# Designing a minibinder for a PIN domain-containing protein

The target is a PIN domain-containing protein from Euryarchaeota.

Target sequence: MNLFIDSVVWIGAKLKNDQWHEASVKIINKFIKRDIKKVYVTDHIILESVNFILRKGGFDAALEMLNIFENHDRIEKINIDEITFARASTIFSKYPGLSITDASTVAVMEELGIKKVYSFDKGFDMIDWVVRLK

Starting binder sequence: QQRREQAKQAYEILMKLLEEIEKKMKEEEEEGGDDDDEKHEEILSQLSDIYWAALRFEAALKDDSDQ

Folding the sequences together gives this model.
Amino acid sequence: MNLFIDSVVWIGAKLKNDQWHEASVKIINKFIKRDIKKVYVTDHIILESVNFILRKGGFDAALEMLNIFENHDRIEKINIDEITFARASTIFSKYPGLSITDASTVAVMEELGIKKVYSFDKGFDMIDWVVRLK
Amino acid sequence: QQRREQAKQAYEILMKLLEEIEKKMKEEEEEGGDDDDEKHEEILSQLSDIYWAALRFEAALKDDSDQ
């Protein structure tokens, strides 16, 4: 099963004081136990996650998150190129309240034919073909 | 090769510990009347630590095979 895990889930799982910590840990458990066999992240998700964890959780936590994104064989990294970002900009303009990171996730999902994303951001719900899981 | 086998064994030990702690959490929830929110948070914190350790070991096992 092909799906994305959004930055809010990675951040929530890593930071014990995050409002989404318990829910995020349950999602990551599915990934660890291979109920979710492979997940996708964009370079924008990586940047947002690592930078937020750096600011709130410190250098060691941020470095660990980065190393996992870089080295885990079941986490597929997707670089967003100029064409995909132009599509993300269009999506951002069309859906008020969607962050540019979330819009870039939708653009990559559209390109790859992936419909499912774990996220606590209700902005994904504006897009009828996207299936937001929580 | 010896390091890979040791890392795999450590990962399997972590997965067993994870099962034991999850069982403890489920038993706590089923008993109801949970006045121990601090105890629940401590168990959740232990689960989180184990999950991140497992992710770290799994990433380490893969790193050499991609070369």

All structures and binding outcomes here are computed, and none is measured.

## Around the binder's second helix

If the starting binder acquires Glu58 to Leu in its second helix, which way does binding move?

Prediction: Downward, most likely. Neither version settles into a reliable position on the target, so contacts cannot explain the decline.

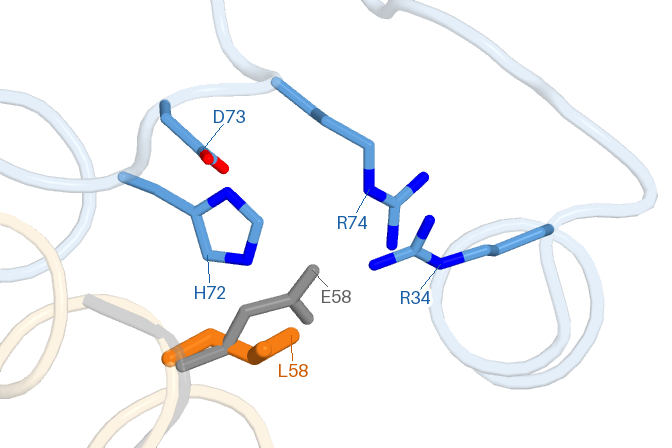
Glu58 to Leu, with the old side chain gray, the new one orange, and target Arg34, His72, Asp73 and Arg74 blue. Throughout, dashed lines are the polar contacts of just the one model drawn; the discussion ignores those that don't recur across predictions.

How does Ala59 to Ser in the second helix, with Lys62 to Asn in the adjoining loop, rate for binding?

Prediction: Neutral, most likely. Placement on the target stays uncertain, and the starting design remains the running best.

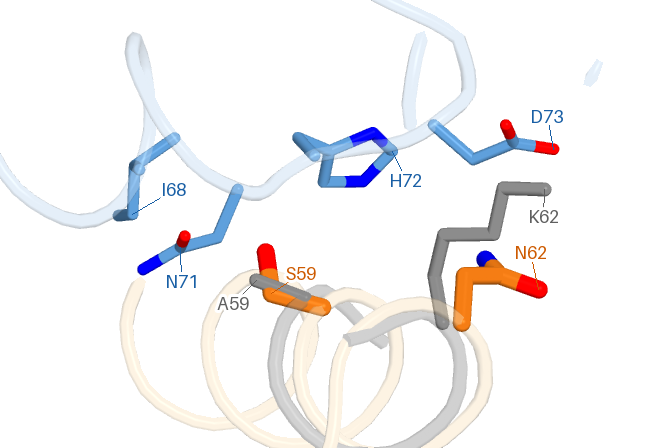
Ala59 to Ser and Lys62 to Asn, with target Ile68, Asn71, His72 and Asp73.

Is Trp52 to Phe, in the second helix, likely to harm binding?

Prediction: No, it likely helps. The binder now takes a well-defined position, with Phe52 against target Ala13, Lys14, Met65 and Ile68. A nonpolar ring plausibly suits this largely hydrophobic patch, though why Trp fares worse here is unclear. This candidate becomes the running best.

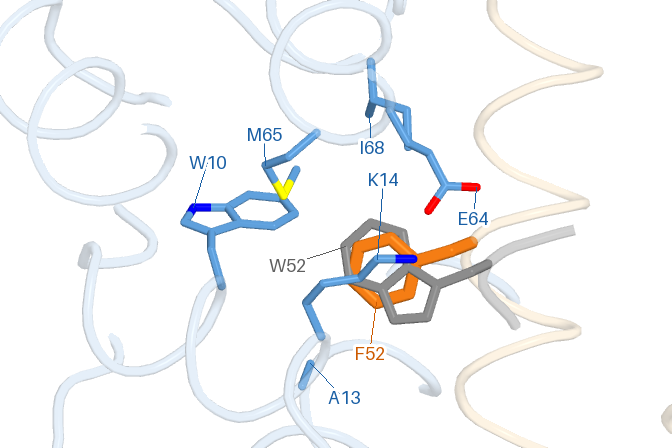
Trp52 to Phe, with target Ala13, Lys14, Met65 and Ile68.

With Leu18 to Phe in the first helix and Ala59 to Ser, does the binder hold on as well as before?

Prediction: No, less well. Binder Leu18 grazes target Ile32 and Lys33, and Ala59 rests against target Asn71 and His72, but the candidate has no dependable placement. A bulkier ring or an added hydroxyl could be responsible.

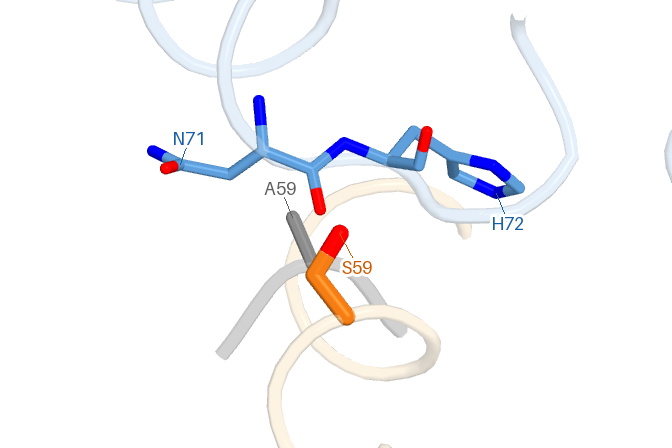
Ala59 to Ser, with target Asn71 and His72.

Does the Glu58 to Ala candidate bind more tightly than the running best?

Prediction: No, less tightly. Binder Glu58 forms salt bridges with target Arg34 and Arg74 and a hydrogen bond with target His72. Alanine can make none of these, and the placement becomes uncertain, suggesting that the carboxylate anchors the helix.

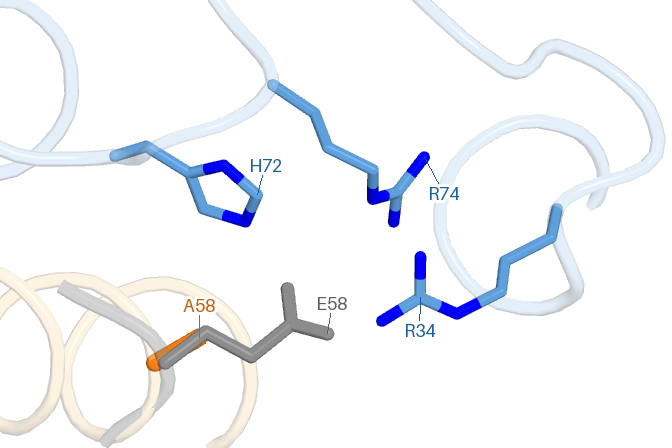
Glu58 to Ala, with target Arg34, His72 and Arg74.

## Along the two binder helices

Does Ile13 to Ala, in the first helix, raise binding?

Prediction: It doesn't; binding is about flat. Neither side chain keeps in contact with the target, which probably explains the indifference. Ile13 stays.

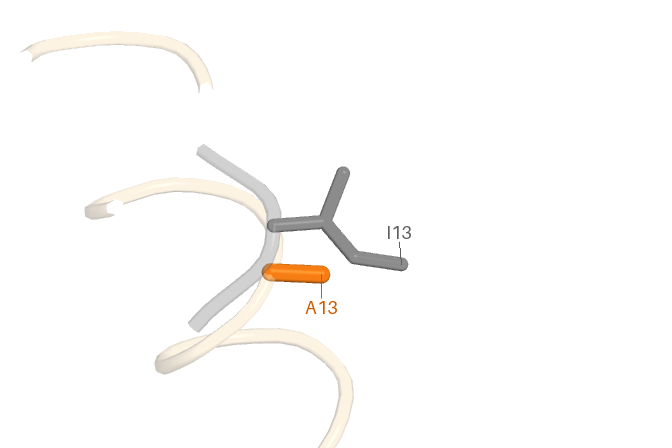
Ile13 to Ala, with no target residue close enough to draw.

Suppose the running best acquires Glu41 to His and Ser45 to Gly in the second helix. Where does binding go?

Prediction: Upward, most likely. Binder Glu41 has no lasting target contact, whereas His41 hydrogen-bonds to the backbone of target Lys16. Binder Ser45 leans on that lysine, while Gly45 only brushes it and target His21. The new bond may help, as may the extra room, but their effects cannot be separated. Both mutations are carried forward.

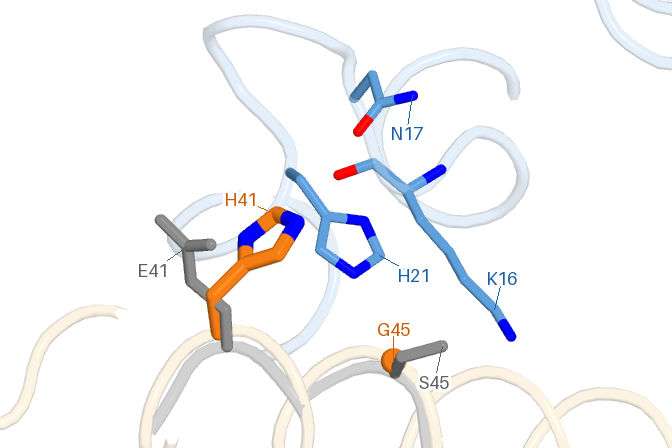
Glu41 to His and Ser45 to Gly, with target Lys16, Asn17 and His21.

How would you rate Leu55 to Val, in the second helix?

Prediction: Very harmful, most likely. Binder Leu55 nestles among target Phe31, Ile32, Ile68 and His72, and with valine the binder has no reliable position. The shorter side chain probably cannot fill this hydrophobic site, and it also favors helices less.

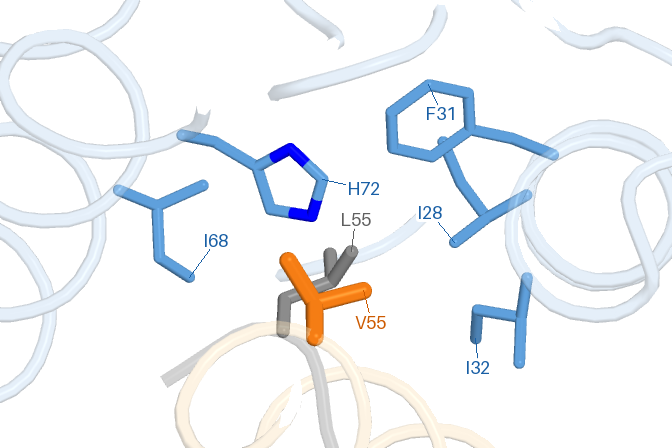
Leu55 to Val, with target Phe31, Ile32, Ile68 and His72.

Is Tyr51 to Gln, one helical turn away, likely to hurt binding?

Prediction: No, it likely brings a large gain. Binder Tyr51 lies against target Val25, Ile28, Asn29 and Ile32, hydrogen-bonding to Asn29. Gln51 keeps that bond and both isoleucine contacts, and adds a hydrogen bond to the backbone of target Val25.

Elsewhere, binder Leu18 and Glu22 now meet target Lys33, and binder His40 meets target Glu22. The slimmer side chain may let both helices settle closer. Gln51 joins the running best.

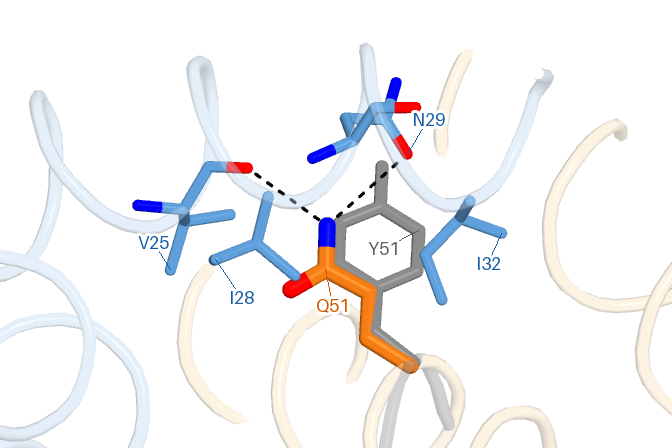
Tyr51 to Gln, with target Val25, Ile28, Asn29 and Ile32.

## The middle of the interface and its flanks

With Phe52 to Trp, restoring the original residue, does the binder still hold on as well?

Prediction: Yes, about as well. Trp52 covers the same patch and adds a hydrogen bond to the backbone of target Ala13, while binder Leu44 gains contact with target His21. However, binder His41 loses its bond to target Lys16, and binder Gln51 and Leu55 lose their packing against target Ile28 and His72, respectively. Gains and losses may cancel, so the earlier advantage of Phe seems to depend on its surroundings. Phe52 stays.

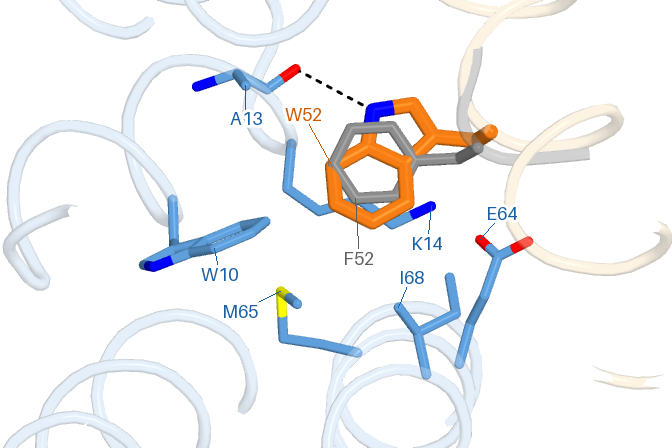
Phe52 to Trp, with target Ala13, Lys14, Glu64, Met65 and Ile68.

Does Leu18 to Asn, in the first helix, give tighter binding than the running best?

Prediction: No, about equally tight. Position 18 trades packing against target Lys33 for a hydrogen bond to target Asn29, which loses its bond with binder Gln51. Binder Glu29 also gains a salt bridge to target Lys26. The exchange appears even and is not kept.

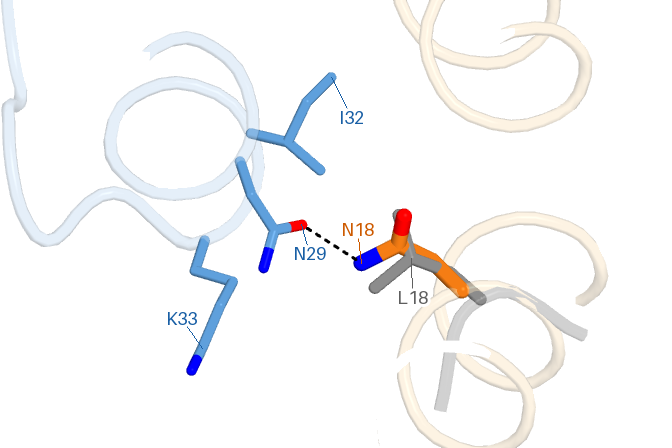
Leu18 to Asn, with target Asn29, Ile32 and Lys33.

Would you say Ala59 to Leu raises binding?

Prediction: It doesn't; binding stays about level. Alanine touches target Asn71 and His72, and leucine only Asn71. Extra hydrophobic bulk seems to offer little at this polar edge, and Ala59 stays.

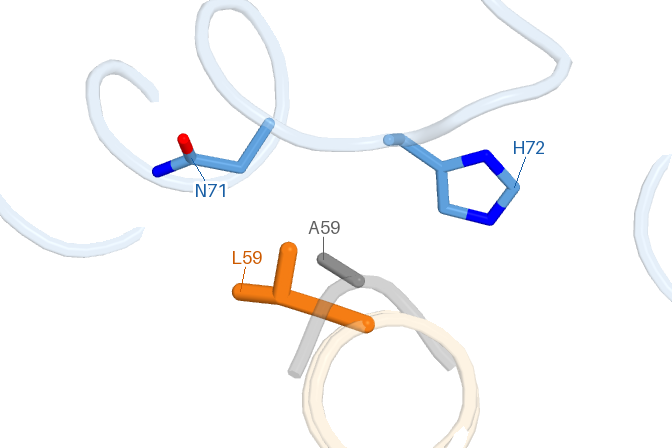
Ala59 to Leu, with target Asn71 and His72.

If the running best takes on Phe52 to Val, which way does binding shift?

Prediction: Sharply downward, most likely. The ring lies against target Ala13, Lys14, Glu64, Met65 and Ile68, whereas valine only skims Lys14, Glu64 and Ile68. Binder Gln51 loses its bond to target Asn29, and binder Arg56 its packing against target Glu64, although binder His41 gains a hydrogen bond to target Asn17. Since both aromatic residues serve here, valine is probably too small.

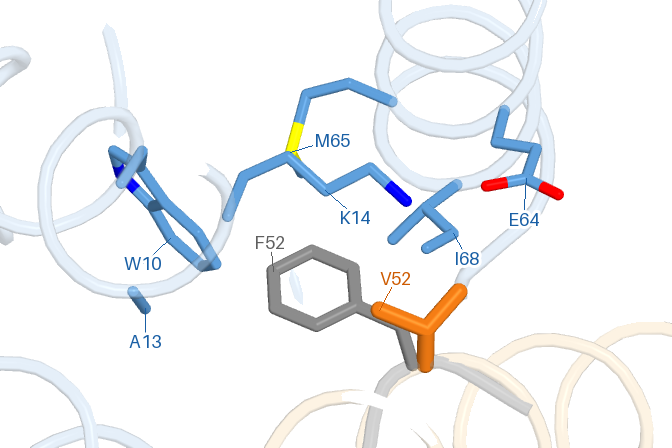
Phe52 to Val, with target Ala13, Lys14, Glu64, Met65 and Ile68.

How does Ala59 to Val rate when paired with Lys62 to Phe in the loop?

Prediction: Neutral, most likely. Binder Ala59 sits against target Asn71 and His72, and binder Lys62 against target Asp73. Val59 merely grazes those residues, and Phe62 hardly reaches target Arg34. These edge contacts seem to matter little, and neither mutation is kept.

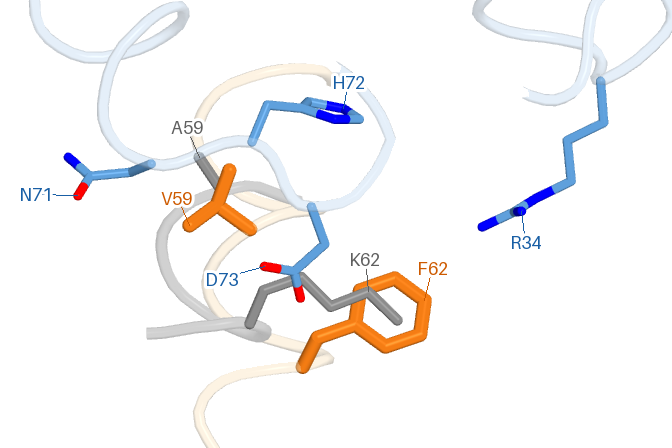
Ala59 to Val and Lys62 to Phe, with target Arg34, Asn71, His72 and Asp73.

## The target helix around Val25, and the rim

Is Glu29 to Leu in the first helix, with Leu44 to Tyr in the second, likely to be harmful?

Prediction: Yes, likely harmful. Neither residue at binder position 29 holds a steady target contact. Tyr44 keeps leucine's contacts with target Glu22 and Val25 and adds Lys26, but binder His40 loses its hydrogen bond and packing with target Glu22. The ring may displace His40, though removing the negative charge could also matter.

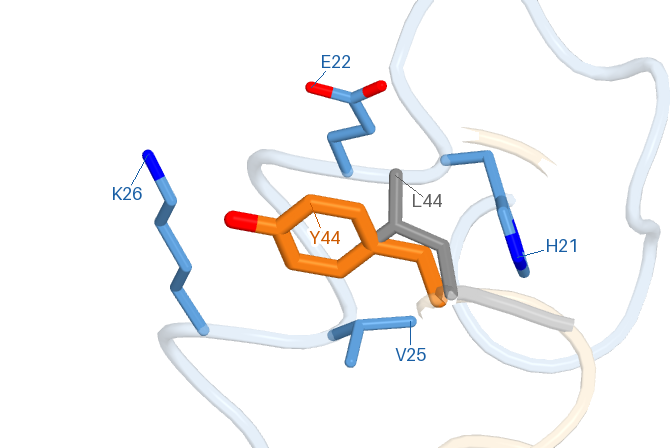
Leu44 to Tyr, with target His21, Glu22, Val25 and Lys26.

Does a candidate with Gln51 to Ser and Glu58 to Thr hold on as well as before?

Prediction: No, far less well. Of glutamine's contacts, Ser51 retains only the bond to target Asn29. Thr58 still touches target His72 but loses the hydrogen bond to it and the salt bridges to target Arg34 and Arg74. The packing against target Lys33 and Glu22 that arrived with Gln51 also disappears. Either shortened side chain could account for much of the drop.

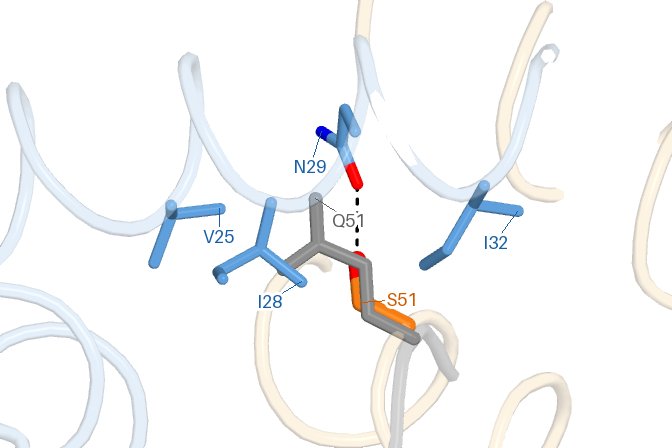
Gln51 to Ser, with target Val25, Ile28, Asn29 and Ile32.

Does Met15 to Leu in the first helix, with Gly45 to Trp in the second, tighten binding?

Prediction: No, it loosens it. Binder Met15 rests on target Ile32, which Leu15 scarcely reaches. Trp45 presses on target Lys16, which glycine only brushes, but binder Leu18 and Glu22 lose their packing with target Lys33, as does binder His40 with target Glu22. The bulky ring may shift the binder, or methionine's reach may be missed.

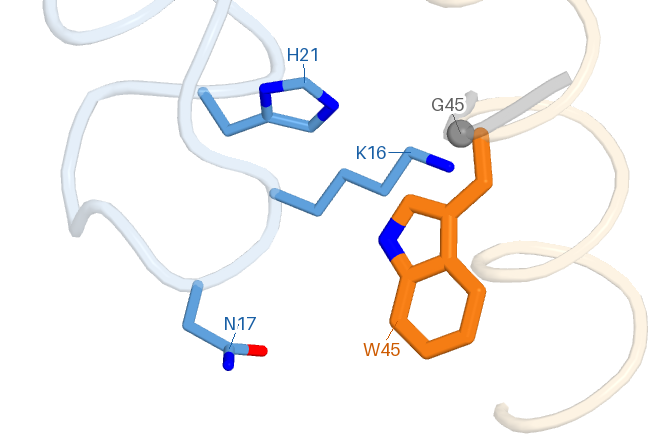
Gly45 to Trp, with target Lys16, Asn17 and His21.

Does Met25 to Leu in the first helix, with Ala60 to Glu in the second, raise binding?

Prediction: It does. Neither position has a lasting target contact before or after. Binder Glu29 gains a salt bridge to target Lys26, while binder Lys62 eases off target Asp73. That bridge also appears with Leu18 to Asn without a net gain, so the contacts do not clearly explain the result. Both mutations enter the running best.

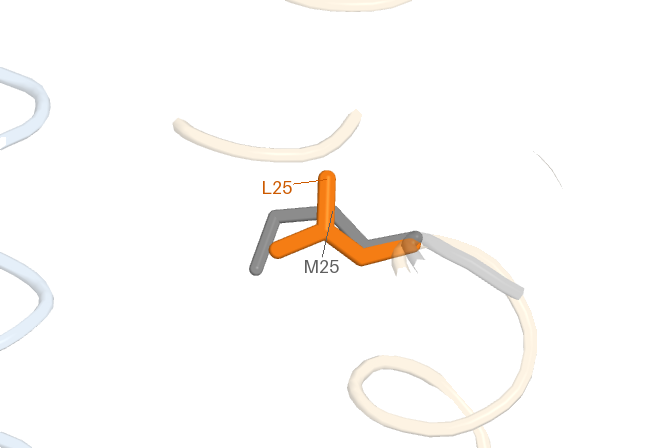
Met25 to Leu, with no target residue close enough to draw.

If the running best acquires Lys62 to Asn in the loop, where does binding move?

Prediction: Probably nowhere. Asn62 rests against target Asp73, which lysine now only grazes, but this contact seems to add little. Lys62 stays.

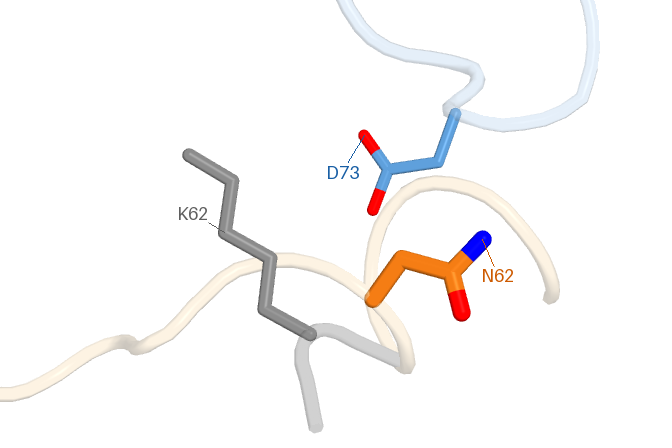
Lys62 to Asn, with target Asp73.

## The whole interface

The overall best design carries Met25 to Leu, Glu41 to His, Ser45 to Gly, Tyr51 to Gln, Trp52 to Phe and Ala60 to Glu. It has a confidently modelled interface and is predicted to bind far better than the start.

Final binder sequence: QQRREQAKQAYEILMKLLEEIEKKLKEEEEEGGDDDDEKHHEILGQLSDIQFAALRFEAELKDDSDQ

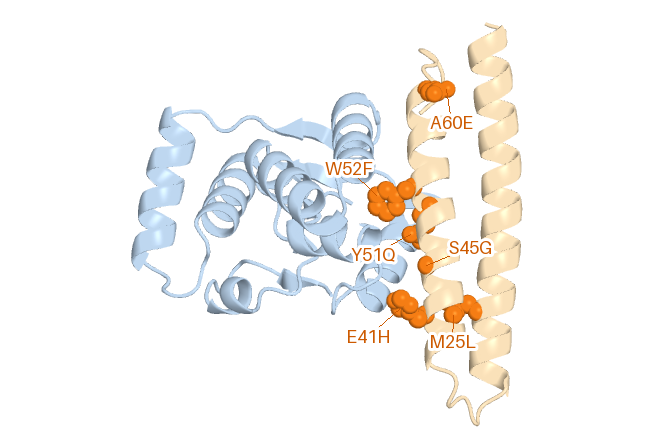
The final complex, with the target pale blue, the binder pale orange and side chains that differ from the start as orange spheres.

The predictions favor an interface carried by the binder's second helix. Position 52 calls for an aromatic ring against target Ala13, Lys14, Met65 and Ile68, with Phe matching or beating Trp. Position 55 favors leucine's reach toward target Phe31, Ile32 and Ile68. At 51, glutamine offers a slim, polar side chain that bonds to target Asn29 and the Val25 backbone. At 58, glutamate complements target Arg34 and Arg74.

Around this core, the predictions favor binder His41 with Gly45 near target Lys16, and binder Leu25 with Glu60, each supported only as a pair. Binder positions 13, 59 and 62 appear fairly tolerant. The changes to avoid are shrinking 52 or 55 to valine and removing the carboxylate at 58. Aromatic residues at 18, 44 and 45 also deserve caution, although each predicted loss involves a second mutation.